The target is a DUF4352 domain-containing protein from Streptomyces.

Target sequence: MIAVGETGTFDVGETDDYGENYKVTTKMQVTAVSAKYVTPAEVDTTNKPKQGQYVKLTLTLKNVGKAPAEIMTYGMMQWEDDQTAAQDASTLEGVGDGPDLDTTYKPGQAVTGSLVLDVGRRGGKVSYVGGDDPGKGPTFVVKLPK

Starting binder: GFNSESLEELSKGASPEEVLEVLLQIYEDFVEGLKEAFDSVGDFDNMTEEQFKRFVKWLKKVFKDFLFKIKMVLYFVN

Structure prediction before any mutation:
């Protein structure tokens, strides 16, 4: 788990066509650059948060391994705190700053961009649960400021 | 919603009922994603080119997410 201003690493892997033989193929770095709670008006959307409020989370993702990595955060982000079990933190698409984090990263490539996520309360944590390794818990976790 | 805990439970030998429940949740999340993409466009009769591009991109992600989750569940039951 990383806080804003911190950098962590996580593995990216794949399974065969039958969901078996999971293999780590590369390694990613994640830096939590900033986290800011935002209103629908501040991000110019007609959508409204369903769980509490939006947080704009700015990340740098970098492939520090030797094989390509596909990252797809949409639909794969969760939020939880001490009072709320992990729930979908729906991504508000098309309103974040910078390039789309959801792309393929060749070795050495990095993207800095933001996600706007529907979260319950200020604080808690958000988790990326994407990847081919089902049942291995979250891939990376960011602690949110209050 | 769909999460790593649901897939972990399936990997431990899920019943047909448990598989169906996960598939139904994936479908409900898909429908919700469609609704969110449509809600992002306040007036379809006067949609800007930028709003249209955002809407199309959002729909593509909704479908890609849905198909990926189905693939993961189906691979565990084969």

The structures and binding effects below, however plausible, are computed predictions rather than measurements.

If S4L/G42D/F68I/Y75H is made in the starting binder, it is predicted to bind far worse. Originally, binder S4 rests on target G137, G42 grazes target T46, F68 lies on target M76, and Y75 covers target D17, Y18 and G19. The variant cannot be placed reliably, so the contacts don't identify a culprit.

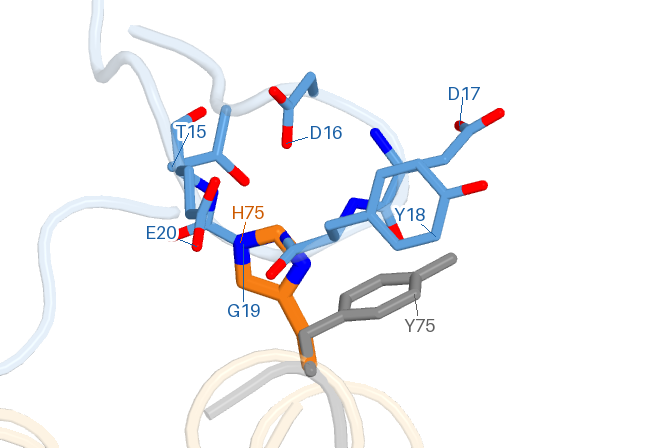
Y75H laid onto the earlier pose near target D17, Y18 and G19, with the old side chain gray, the new one orange and target residues blue. Only one of the repeated predictions is pictured each time, with dashes for its possible hydrogen bonds; only those that persist from model to model count as bonds in the text.

Once E8M/Y75H is made, the predicted interaction is strengthened, and this becomes the running best. Where tyrosine only packed, binder H75 hydrogen-bonds to target E20 and the backbone at Y18 and G19, and touches P134. A compact polar ring plausibly suits this acidic loop. Binder M8 makes no lasting contact, so histidine is the likelier contributor, though it is not isolated.

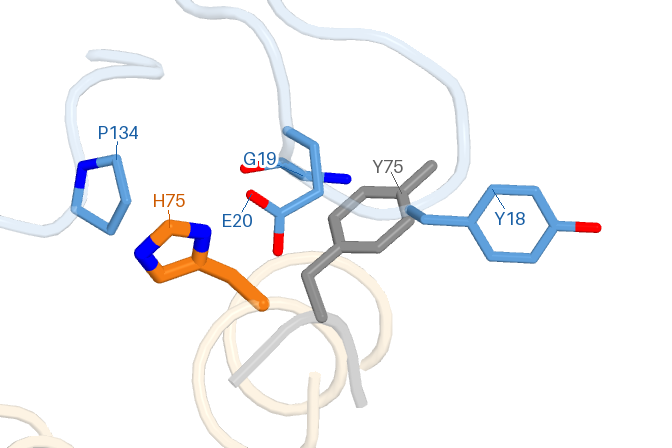
Y75H with target Y18, G19, E20 and P134.

Taken as a set, N3T/S4L/V62I appears to favor predicted binding and is carried forward. Binder S4 only brushed target Q78, whereas L4 bonds to it through its backbone and packs against target V129, P134, G137 and P138. Leucine probably helps by covering this nonpolar patch. Binder T3 stays peripheral, and I62 sits on target Y74 as valine did.

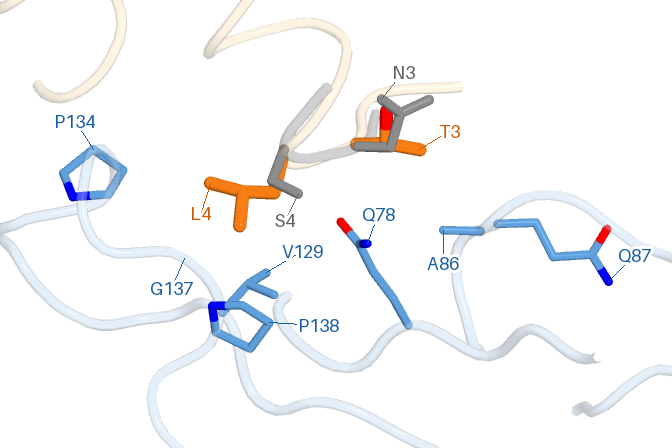
S4L and N3T with target Q78, A86, V129, P134 and P138.

What D39V/W58F/K71L/L74I produces is much weaker predicted binding, with no dependable pose. In the running best, binder W58 hydrogen-bonds to target Y74, and binder K71 bonds to target T15 and pairs with D132. Phenylalanine and leucine side chains can do neither, which may explain the loss. Binder D39's backbone bond to target T46 and L74's packing on target Y18 are also at stake.

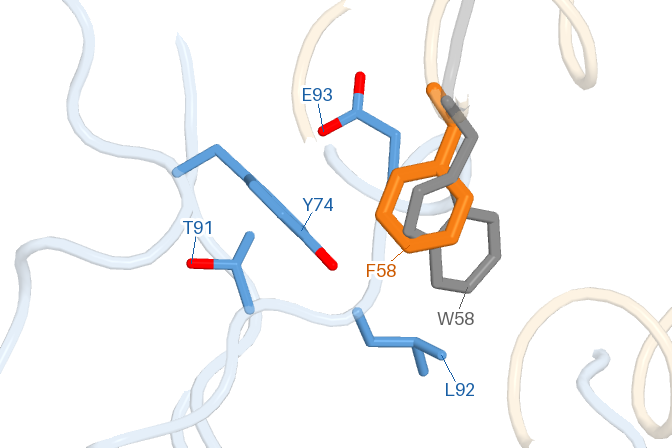
W58F laid onto the earlier pose beside target Y74, L92 and E93.

If F2K/V19I/D65A/F68I is made, the binder is expected to bind better, giving a new running best. Binder A65 keeps the contact with target Y74 without parking a charge against its ring. Binder I68 trades phenylalanine's contacts with target G130 and D132 for target M72, while keeping M76. Both changes plausibly suit this greasy surface. Binder K2 hardly engages and I19 makes no stable contact, but the backbone at G1 and T3 now bonds to target D88.

Apart from G42D, every substitution from the first step has now appeared in an improved design. That casts suspicion on G42D, although the combination could be responsible.

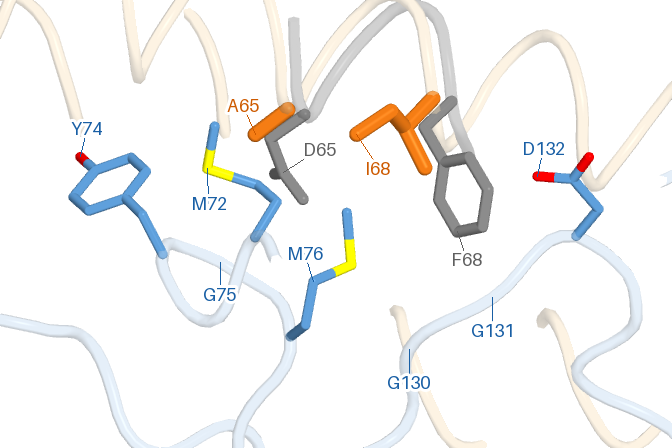
F68I and D65A with target M72, Y74, G75 and M76.

Once K2V/K69N/K71Y/H75N is made, the modelled interaction is badly undermined. Binder position 69 loses its hydrogen bond to the backbone of target G75, and position 71 its bond to target T15 and salt bridge to D132. Binder N75 touches target G19 without histidine's bonds to G19 and D133. V2 remains marginal, and the N-terminal bonds to target D88 vanish. Losing so many polar links is a likely cause.

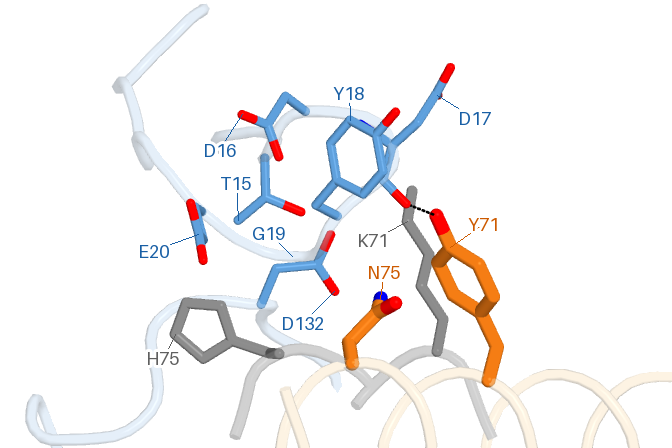
H75N and K71Y with target T15, D17, G19 and D132.

Taken together, K2L/R54A/M72F appears to strongly disfavor binding in the model. Binder M72 spanned target M76 and P134, while F72 reaches only P134. Binder positions 2 and 54 go from faint contact to nothing consistent, and the G1 and T3 bonds to target D88 are lost. These losses may add up, but no substitution can be singled out.

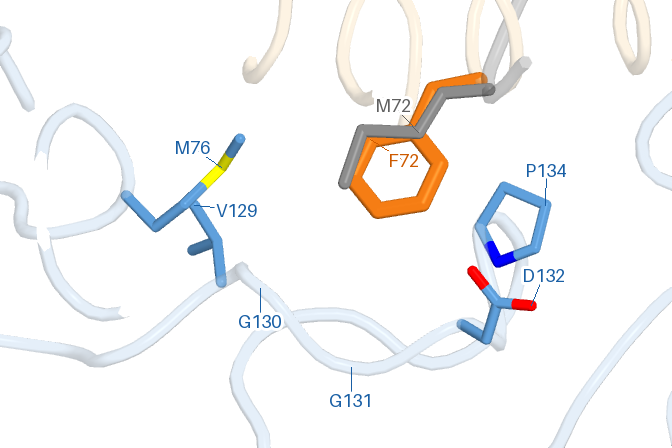
M72F with target M76, V129 and P134.

What G1N/E5Y/M72W produces is essentially unaltered predicted binding, so the running best stays. Binder W72 keeps target M76 and P134, adds V129, G130 and G131, and hydrogen-bonds to the G131 backbone. Losses elsewhere, including binder H75's bond to target D133, may offset this. Binder N1 retains the backbone bond to target D88, and Y5 stays peripheral. Since tryptophan fits, bulk at position 72 seems an unlikely explanation for the previous step.

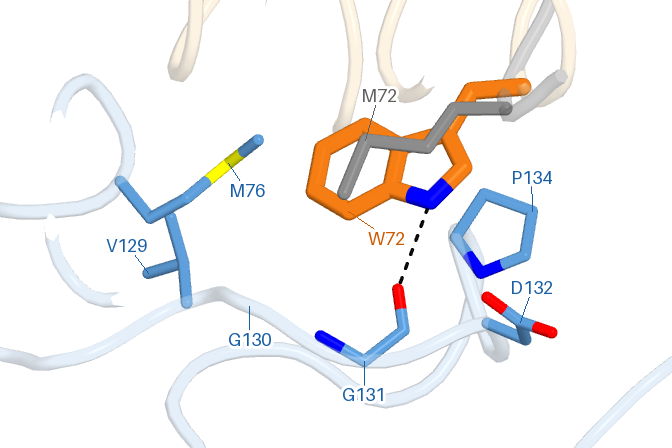
M72W with target M76, V129, G131 and P134.

If T3Y/S11H is made, the binder is predicted to bind worse. Binder Y3 merely grazes target D88, and the backbone bonds to it from positions 3 and 4 disappear. Binder H11 loses serine's faint touch on target G135, while M8 leaves target V129 and P134. The larger side chains may unseat the first helix.

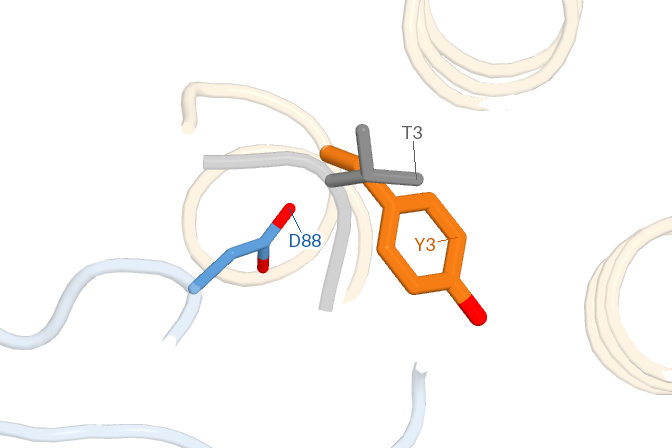
T3Y with target D88.

Once K35Q/T48S is made, the computed interaction is preserved much as in the running best, which is retained. Neither binder position has a lasting target contact before or after, consistent with the neutral result.

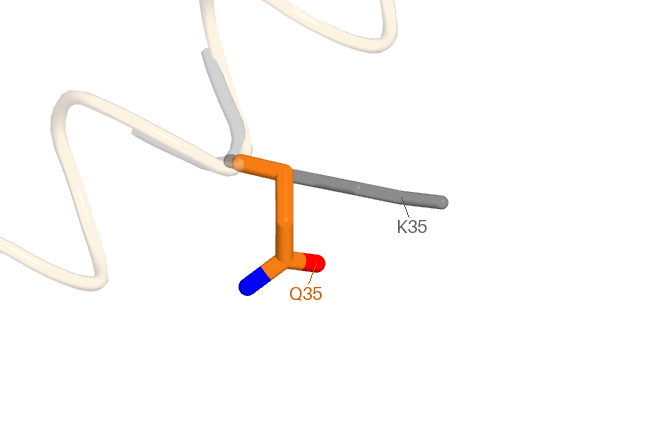
K35Q, with no target residue close enough to draw.

Taken as a pair, L4V/A65K appears to be very unfavorable for predicted binding. Binder L4 nestled against target M76, M77, Q78 and V129, but the shorter valine holds none of them. Binder K65 extends beyond target Y74 to G75 and M76, the pose shifts, and the N-terminal bonds to target D88 go. Lost packing and a long charged residue on a nonpolar surface could both contribute.

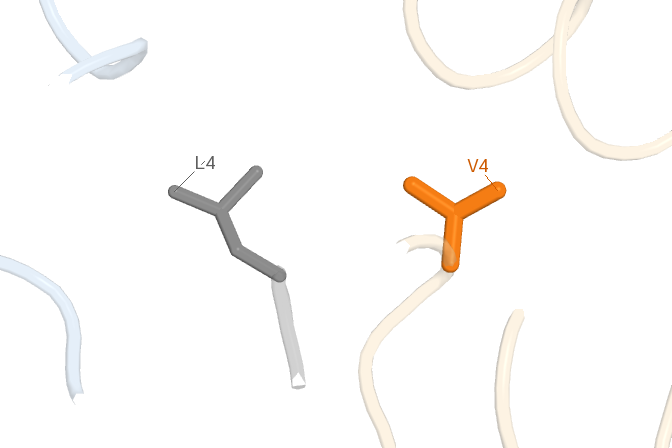
L4V, with the old binder laid onto the new pose and no target residue close enough to draw.

What R54K/K57H produces is about the same modelled binding, and it is not adopted. Binder K54 hydrogen-bonds to the backbone of target G94, which arginine only skimmed. Binder H57 replaces a salt bridge to target D100 with a hydrogen bond. These look like roughly even trades.

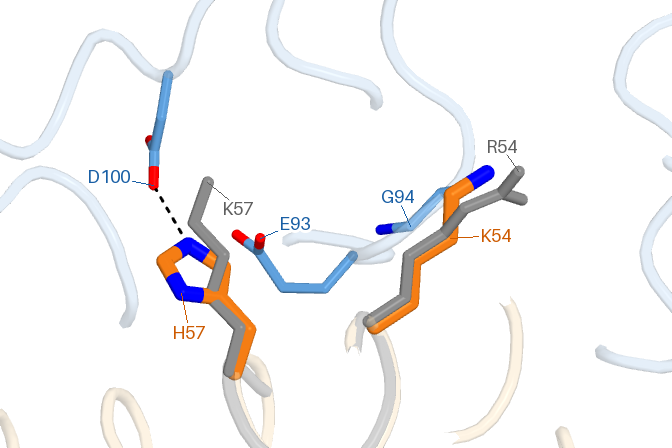
R54K and K57H with target E93, G94 and D100.

If E36L/K64R is made, the binder is expected to bind about equally well, leaving the running best unchanged. Binder position 36 bonds to target N47 through its backbone, which leucine can also do. Binder R64 keeps lysine's positive charge, its salt bridge to target E70 and its packing on target M72.

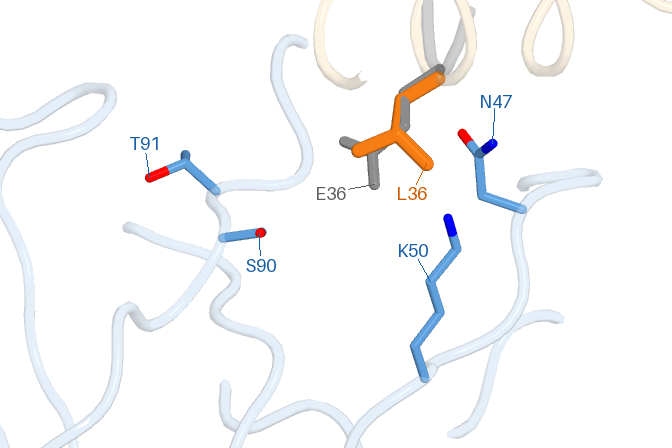
E36L with target N47, K50 and S90.

Once G1H/K2H/I62Y is made, the predicted interaction is severely undermined. Binder H1 touches target D88 without glycine's backbone bond, H2 makes no regular contact, and T3's bond to D88 also goes. Binder Y62 still lies on target Y74, as isoleucine did. A disturbed N-terminus is a reasonable suspect, though crowding by tyrosine is not excluded.

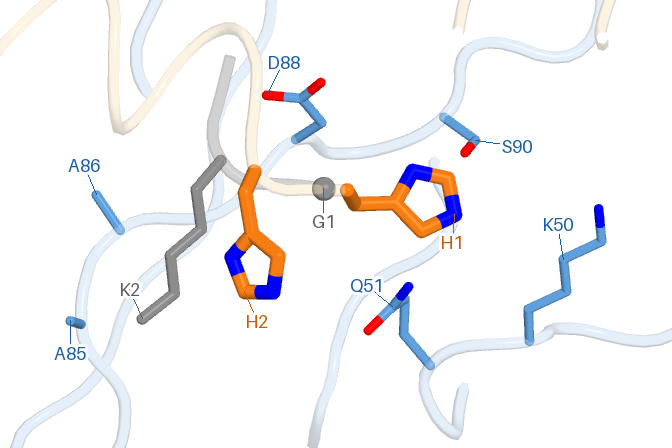
G1H and K2H with target A85, A86 and D88.

Taken as a group, G33K/D39E/K57L appears to be binding-neutral in the prediction and is set aside. Binder K33 packs on target Y74, which glycine scarcely reached. Binder E39 loses the backbone bond to target T46, and L57 gives up the salt bridge to target D100. Either those links are dispensable or new contacts compensate.

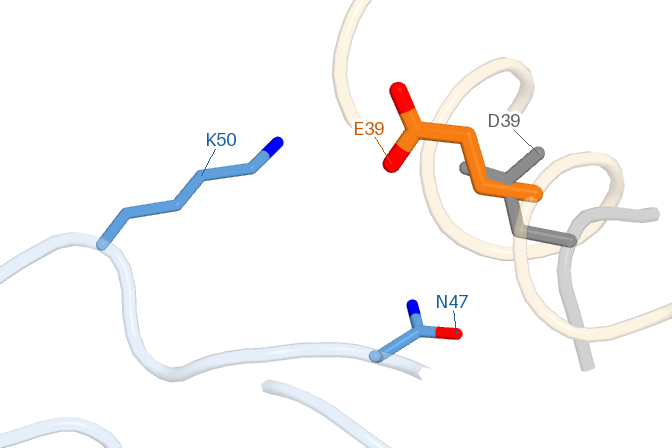
D39E with target N47 and K50.

What E5M/S11T/E36Y/H75N produces is weaker predicted binding, despite added contacts. Binder M5 now packs on target Q78, A86 and P138. Binder Y36 keeps the backbone bond to target N47, packs on K50 and S90, and hydrogen-bonds to D118. However, binder T11 loses touch with target G135, N75 lacks histidine's bonds to target G19 and D133, and the G1 and T3 bonds to target D88 disappear. These losses presumably outweigh the gains.

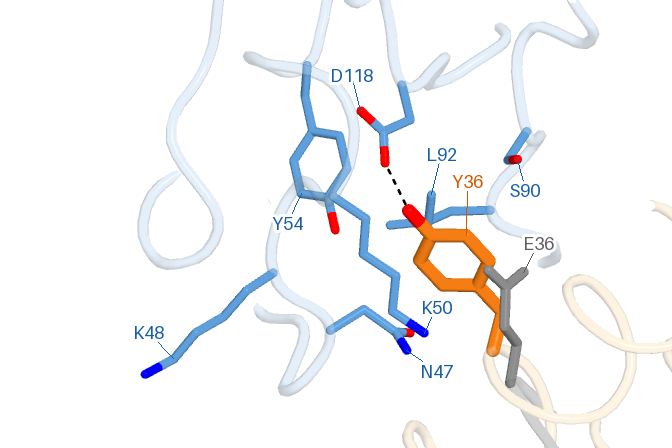
E36Y with target N47, K50, S90 and D118.

If S40R/K61Y/A65F/L74N is made, the binder is predicted to bind much worse, and no credible pose emerges. Binder K61 had formed salt bridges with target E93, D100 and D102, which tyrosine cannot replace, and F65 may crowd target Y74 where alanine fitted. Binder S40 and L74 had only glancing contacts, so the other substitutions are likelier, though unproven, causes.

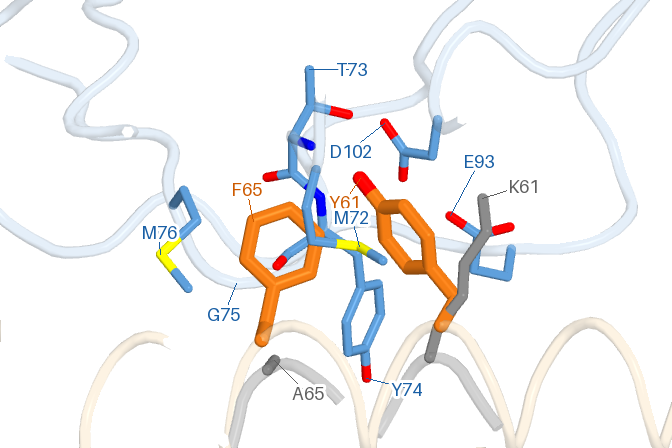
K61Y and A65F laid onto the earlier pose near target M72, Y74, E93 and D102.

The overall best comes from the fifth step and is predicted to bind far better than the start, with a confidently modelled interface. It carries F2K/N3T/S4L/E8M/V19I/V62I/D65A/F68I/Y75H.

Final binder: GKTLESLMELSKGASPEEILEVLLQIYEDFVEGLKEAFDSVGDFDNMTEEQFKRFVKWLKKIFKAFLIKIKMVLHFVN

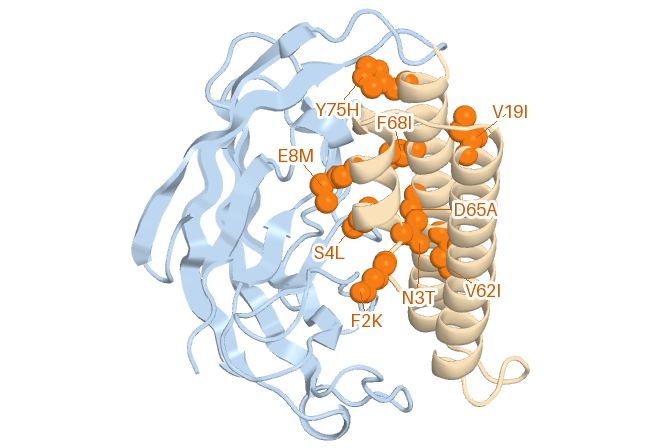
The final complex, with the target pale blue, the binder pale orange and side chains that differ from the start as orange spheres.

The predictions favor a nonpolar center on the binder: L4 and M8 over the target patch around V129, W58, I62 and a small A65 against target Y74, I68 on target M72 and M76, and methionine or tryptophan at 72 between target M76 and P134. Around it, they favor positive side chains facing the target's acids, with binder K61 at E93, D100 and D102, lysine or arginine at 64 facing E70, and K71 at D132. Binder K69 and H75 supply hydrogen bonds to the target backbone at G75 and G19, respectively.

Binder positions 35, 48 and 57 look tolerant. Although no substitution was tested alone, the predictions argue against shortening L4, putting a large residue at 65, removing the charge at 61 or 71, or replacing H75 with asparagine. They also discourage N-terminal changes that cost the backbone bonds to target D88.